A surface rich in arginine and lysine, with a patch of nonpolar side chains and exposed β-strand backbone in its midst, poses a mixed chemical problem: a binder must deal with charge, shape and hydrogen bonding in one small area. Such a site lies on the ribonuclease P protein component of Leptonema illini, and our binder is a nanobody. Every structure and binding effect described here is a computational prediction, not a measurement.

Target sequence: MSEYKEHVLTDRREFARLFRTGIRKSTRNVQLIFVPGKPEELRFAVCVSVRFGNSVKRNRLKRIFRAALMPYLLRIQKGWVIAVLPTGKTEGLTSTIVAEQLEDLLRSRGMLGGAHG

Starting nanobody: QVQLVESGGGPVEAGGSLRLSCAASGRTFDIYAMAWFRQAPGKEREFLSVLKWDASSPSIADSVKGRFTMSRDPAKITVYLQMNGLKPEDTAVYYCAAGPFDTDFDLRKPGYYLDWGQGTQVTVSS

Modelled complex:
């Protein structure tokens, strides 16, 4: 969790820029929004719309999405500001299902860097 | 995509009261949180209060707790800031802001809020 917190988006201008100008790509259950950021940083936010229900349901979704994102924190290339959001239906959604779709999105955008070597 | 219009500012004598209003229009179904900030000359924007979509009560900044309260009219997507016991130090432009998502970002920070009103001036004379 300390590694997660180090990547949480805290810059106020970057959050607004992300949602106004970011590139948006989606799968069945996952939306990725991204924009270039500082070259040596990866910053991210997990964001849940009110349309996904009450606070209990939204907190569960935040936990699922945070858990899905954790394995990728060291694998996503630096220089990005990213939002990850639930989309579509959420019944039966698990962190494993989200992680598979997130990986597909990240790979399709060239954001899962191979190690150099 | 949300327009916010503040009203109710103006001059007031120390010890007096004002009620500010902020009316939201546009894509209001996406609003998760509405907040009040203020900015005095030469200072950064200061968080005052926030009301989340499904919260029963607002979070109020310690600096104004007991004097300021925030409320909402659900029928009109309007929020209010009731300001009592006003002091010359409360002189500032007061801003309404709206943010779209339940997220880990700190709602006391101005950067969370994607939509802002133009502000309304409050001037407290001694």

Numbering runs sequentially along each chain, without an antibody scheme. Each round is compared with the parent, meaning the best design so far.

## Round 1: positions 101 and 103

Seemingly, the variant with F101->L and T103->S has much lower predicted affinity than the parent. In the binder's CDR3, F101 lies against target F19, C47, V48, S49 and L85, while T103 touches C47 and hydrogen-bonds to the V46 backbone. Both replacements are smaller and may leave gaps, but the variant cannot be placed reliably, and neither can be blamed alone.

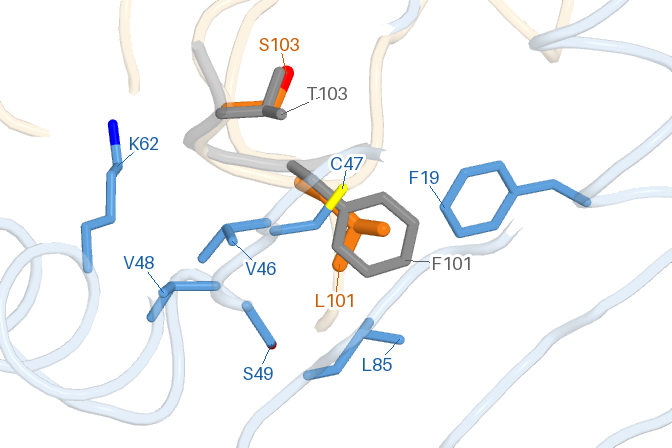
F101->L and T103->S near target F19, V46 and C47, with old side chains gray, new ones orange and target residues blue. Here and below, any dashes link polar atoms that lie close in one sampled model; only those that persist from model to model count as bonds in the text.

## Round 2: positions 101 and 103

When F101->W and T103->L are introduced, predicted binding declines. Tryptophan keeps an aromatic ring but enlarges it, and leucine adds bulk while giving up threonine's hydroxyl. Either could fit poorly along the target strand, though the new contacts are uncertain.

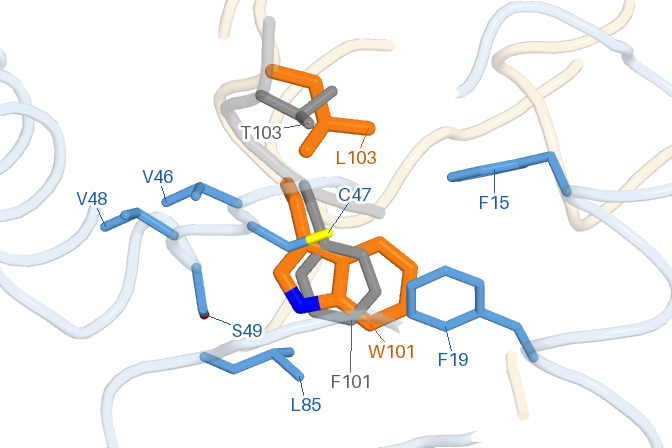
F101->W and T103->L beside target F19, V46, C47 and L85.

## Round 3: position 102

Following D102->L, the nanobody is predicted to bind far more weakly. Its D102 pairs backbone to backbone with target V48 and forms salt bridges with R58 and K62. No dependable pose emerges, but the likely cost is a neutral side chain left between positive charges.

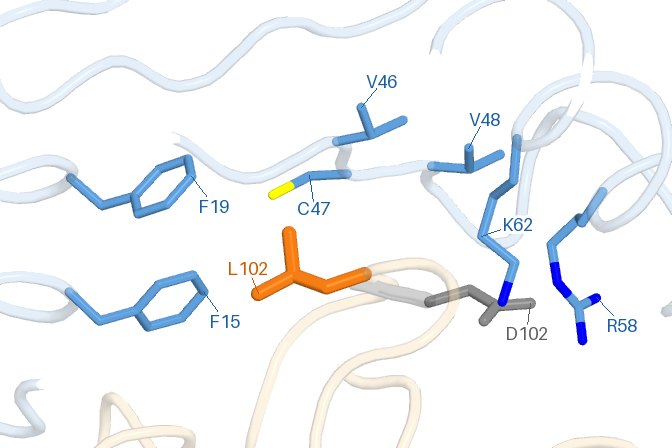
D102->L, laid onto the parent's pose, near target V48, R58 and K62.

## Round 4: position 111

If G111->N is engineered into CDR3, the target is expected to find the nanobody a looser partner. G111 only grazes target R12, F15 and A16. The variant's placement is unclear; perhaps a side chain lacks room here, or the loop needs glycine's unusual backbone angles.

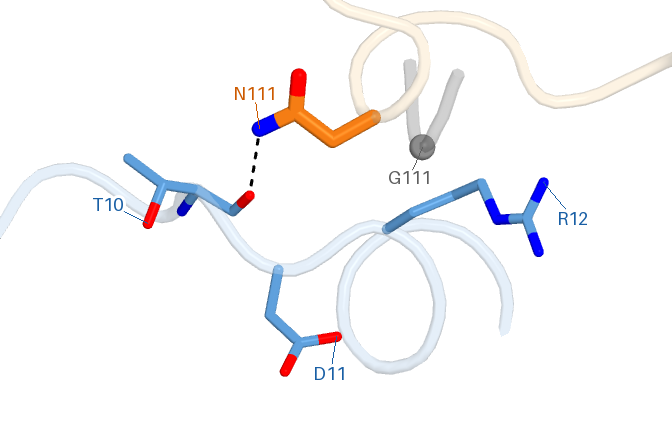
G111->N near target T10, D11 and R12.

## Round 5: positions 32 and 105

Together, Y32->M and F105->S weaken predicted binding. Y32, in CDR1, rests on target V50, and F105, in CDR3, covers target L9 and T10. Losing both rings, with little serine replacing one, plausibly sacrifices nonpolar contact, although there is no firm pose to check.

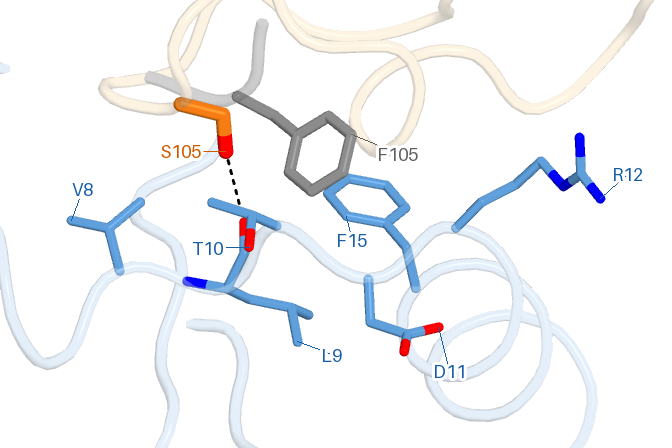
F105->S beside target L9, T10 and F15.

## Round 6: positions 105 and 112

We try F105->Y with Y112->D; binding drops, per the model. The binder's Y112 leans on target F15, and a carboxylate is a poor companion for a phenyl ring, even on a positively charged protein. With the pose unresolved, the hydroxyl added at 105 may also contribute.

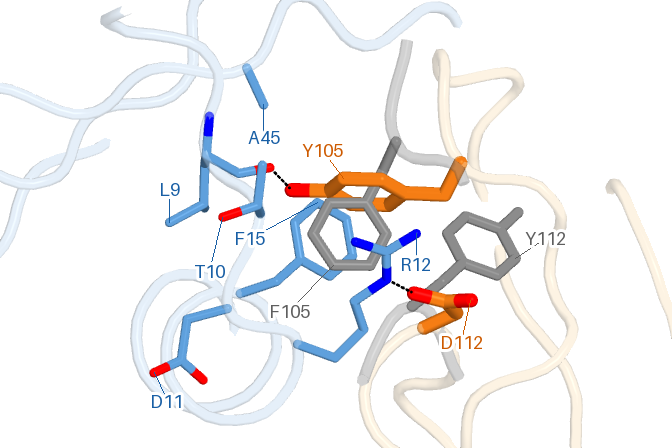
F105->Y and Y112->D near target L9, R12 and F15.

## Round 7: position 103

The T103->F variant's computed affinity appears lower than the parent's. Threonine is compact and polar, which suits its place by the target's V46 backbone and C47. Phenylalanine cannot hydrogen-bond through its side chain and may crowd the strand, an inference made without a reliable structure.

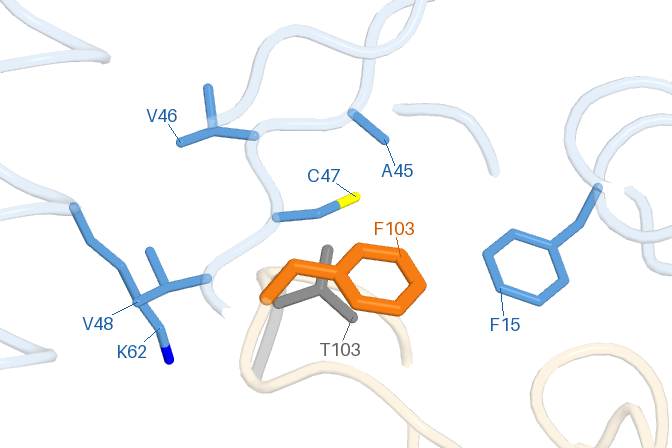
T103->F beside target A45, V46 and C47.

## Round 8: positions 104 and 111

When D104->E and G111->W enter the parent, modelled binding declines. The binder's D104 hydrogen-bonds to target Y4 and forms a salt bridge with R66. Glutamate keeps the charge but extends it, while tryptophan puts great bulk where glycine had none. The uncertain pose cannot separate these effects.

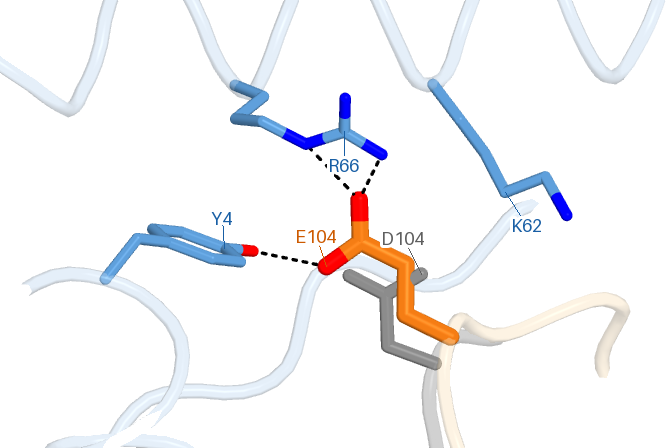
D104->E near target Y4, K62 and R66.

## Round 9: position 104

Following D104->L alone, the nanobody is expected to bind more weakly. Leucine resembles aspartate in shape, but its side chain can neither hydrogen-bond to target Y4 nor pair with R66. That suggests the carboxylate matters, though the variant's own contacts are unknown.

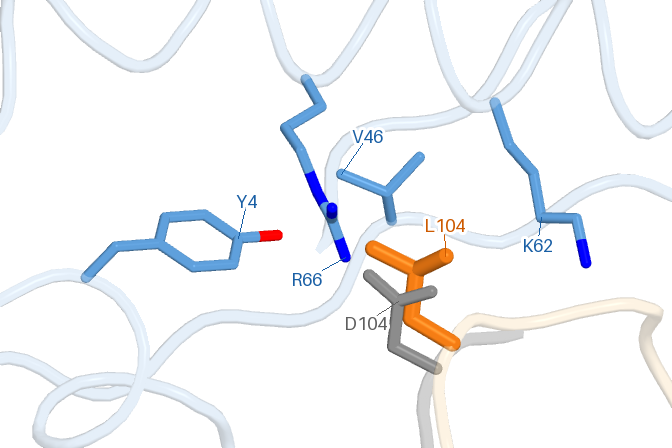
D104->L near target Y4, V46 and R66.

## Round 10: position 105

With F105->P, the target is predicted to find the nanobody a looser partner. Proline removes the ring that covers target L9 and T10, and it constrains the CDR3 backbone. Either could be responsible, as no clear binding mode is found.

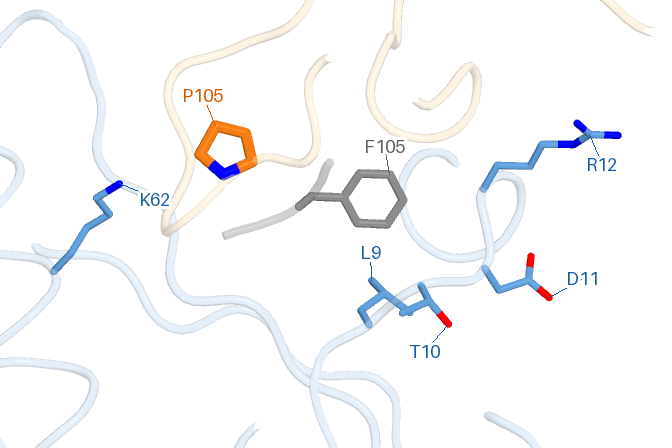
F105->P, laid onto the parent's pose, near target L9 and T10.

## Round 11: positions 31 and 101

I31->L with F101->I weakens modelled binding. I31, in CDR1, only brushes target V50, whereas F101 is well surrounded by the patch at F19, C47 and L85. The lost ring is therefore the likelier cause, but the pair is tested together and its pose is doubtful.

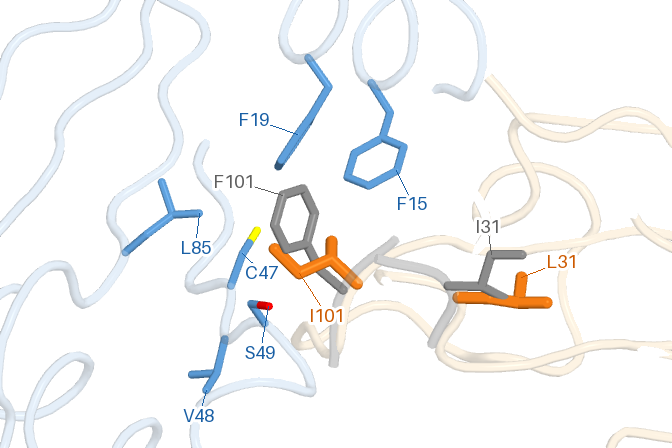
F101->I among target F19, C47, V48 and L85.

## Round 12: positions 32 and 102

We try Y32->M with D102->V; binding drops steeply, per the model. Methionine replaces the ring on target V50, and valine cannot form salt bridges with R58 and K62. The complex is ill defined, but the resemblance to round 3 points toward the lost charge.

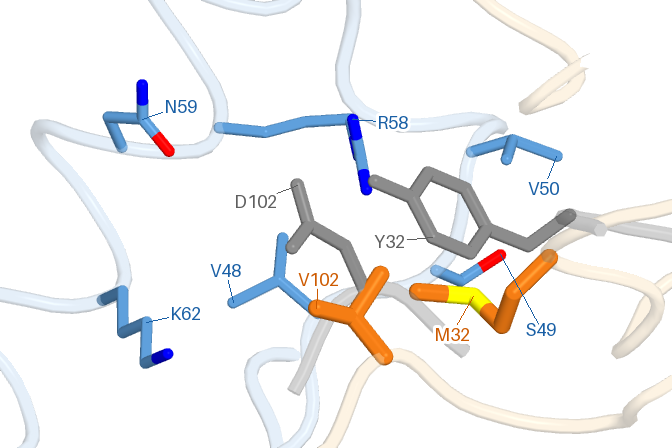
D102->V and Y32->M near target V50, R58 and K62.

## Round 13: positions 101 and 105

Seemingly, the variant with F101->Y and F105->I has higher predicted affinity than the parent. Y101 keeps the contacts with target F19, C47, V48, S49 and L85. I105 still touches L9 but exchanges T10 for F15 and A45, a more nonpolar setting that suits a branched hydrocarbon. That shift may explain the gain, although neither substitution is isolated. Both carry forward into the new parent.

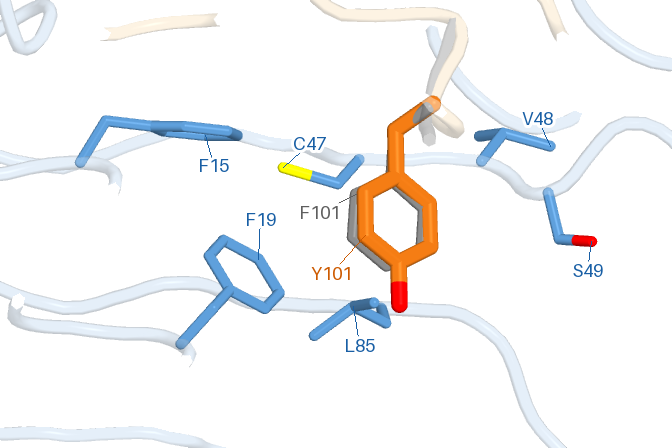
F101->Y among target F19, C47, V48, S49 and L85.

## Round 14: positions 55 and 109

When A55->E and K109->G are introduced, predicted binding improves. Binder position 55, in CDR2, makes no lasting contact before or after, and glycine in CDR3 gives up K109's contact with target R12. No new contact explains the gain. Electrostatics might, since a lysine beside an arginine disappears and the binder becomes more negative. Both substitutions are kept.

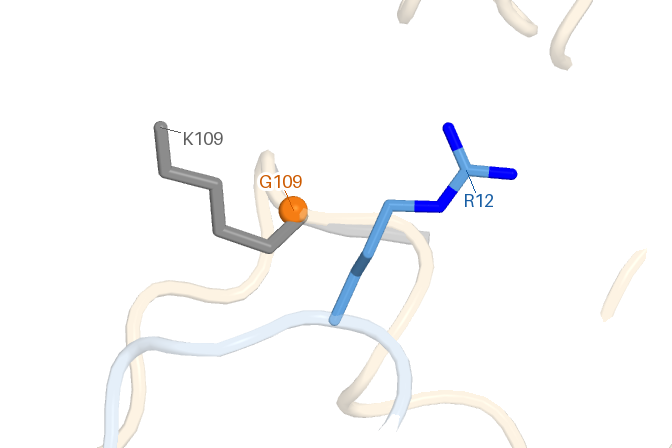
K109->G beside target R12.

## Round 15: position 53

Following W53->R, the nanobody is predicted to bind more strongly. W53, in CDR2, has no persistent contact, whereas R53 reaches target V50, and the neighbouring binder D54 now nestles against target S55. The benefit plausibly comes from closer packing, as arginine's flexible stem can lie along a valine. This variant becomes the parent.

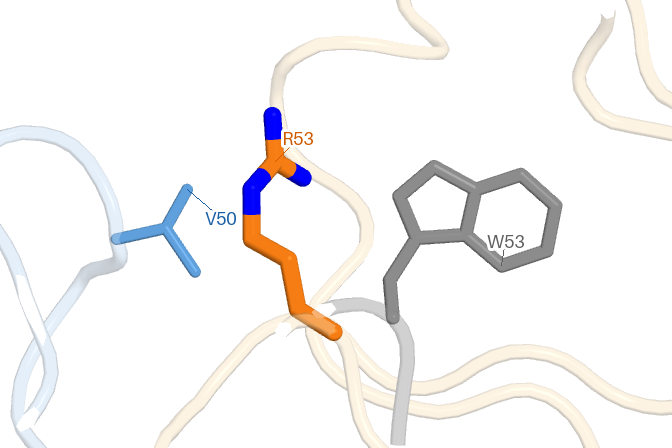
W53->R beside target V50.

## Round 16: positions 32 and 105

If Y32->D and I105->Y are engineered into this parent, the target is expected to find it a far looser partner. The binder's Y32 now touches target V50 and R58, and I105 sits among L9, F15 and A45. Aspartate removes the ring from one site and tyrosine may overfill the other, but no trustworthy pose is available.

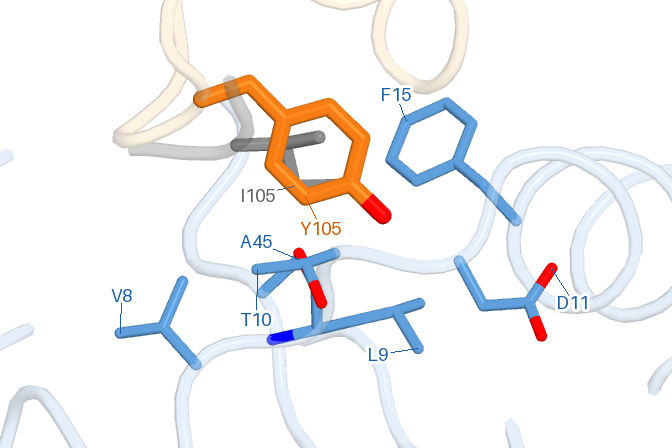
I105->Y near target L9, F15 and A45.

## Round 17: position 101

Y101->S greatly weakens predicted binding. Serine keeps a hydroxyl but lacks the ring that spans target F19, C47, V48, S49 and L85. Although the variant cannot be positioned with confidence, this single substitution suggests that the ring is what the patch needs.

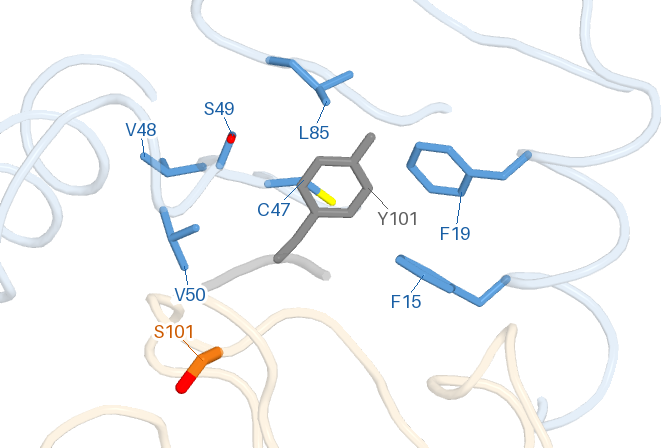
Y101->S, laid onto the parent's pose, near target F19, C47 and L85.

## Round 18: positions 27 and 105

We try R27->Y with I105->Y; binding drops, per the model. Position 27, in CDR1, has no stable contact either way. Y105 keeps target L9 and F15, adds T10, D11 and R12, and hydrogen-bonds to the backbone of D11 and R12. However, it leaves A45, and binder Y101 loses target V48. New contacts at the edge may come at the expense of the central fit, though R27->Y could also contribute.

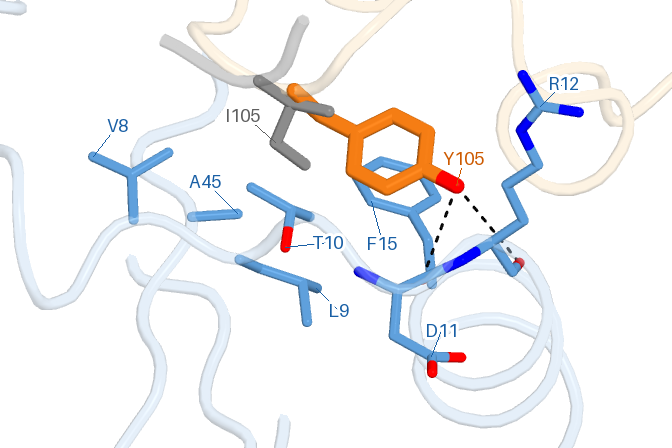
I105->Y beside target L9, D11, R12, F15 and A45.

## What the target wants

The best design is that of round 15, predicted to bind far better than the start, with a confidently modelled interface. It carries W53->R, A55->E, F101->Y, F105->I and K109->G.

Final nanobody: QVQLVESGGGPVEAGGSLRLSCAASGRTFDIYAMAWFRQAPGKEREFLSVLKRDESSPSIADSVKGRFTMSRDPAKITVYLQMNGLKPEDTAVYYCAAGPYDTDIDLRGPGYYLDWGQGTQVTVSS

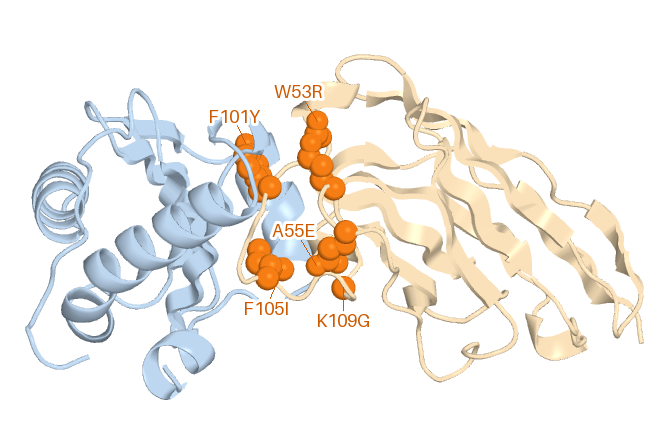
The whole final complex, with the target pale blue, the binder pale orange and side chains that differ from the start as orange spheres.

The predictions favor an interface carried by binder positions 101 to 105. Position 101 wants a phenylalanine or tyrosine ring over target F19, C47 and L85. D102 supplies negative charge for target R58 and K62, and D104 for R66. Between them, small, polar T103 meets the target's backbone. At 105, isoleucine is the preferred partner for target L9, F15 and A45, though it is only introduced alongside Y101.

Around this core, the models favor binder Y32 and R53 against target V50, Y112 and L114 on the helix bearing F15, and glycine at 111, whose backbone in the final design hydrogen-bonds to target R12 and A16. At the rim, binder D30, E44 and D54 pair with target R51, R12 and R58, respectively, although these acids are never varied.

The predictions argue against neutralizing 102 or 104, shrinking 101, enlarging 103 or 111, and putting proline at 105. They probably disfavor tyrosine at 105 and a lysine beside target R12 as well. Extra negative charge is no general remedy: both variants that trade a contacting tyrosine for aspartate are predicted to bind more weakly.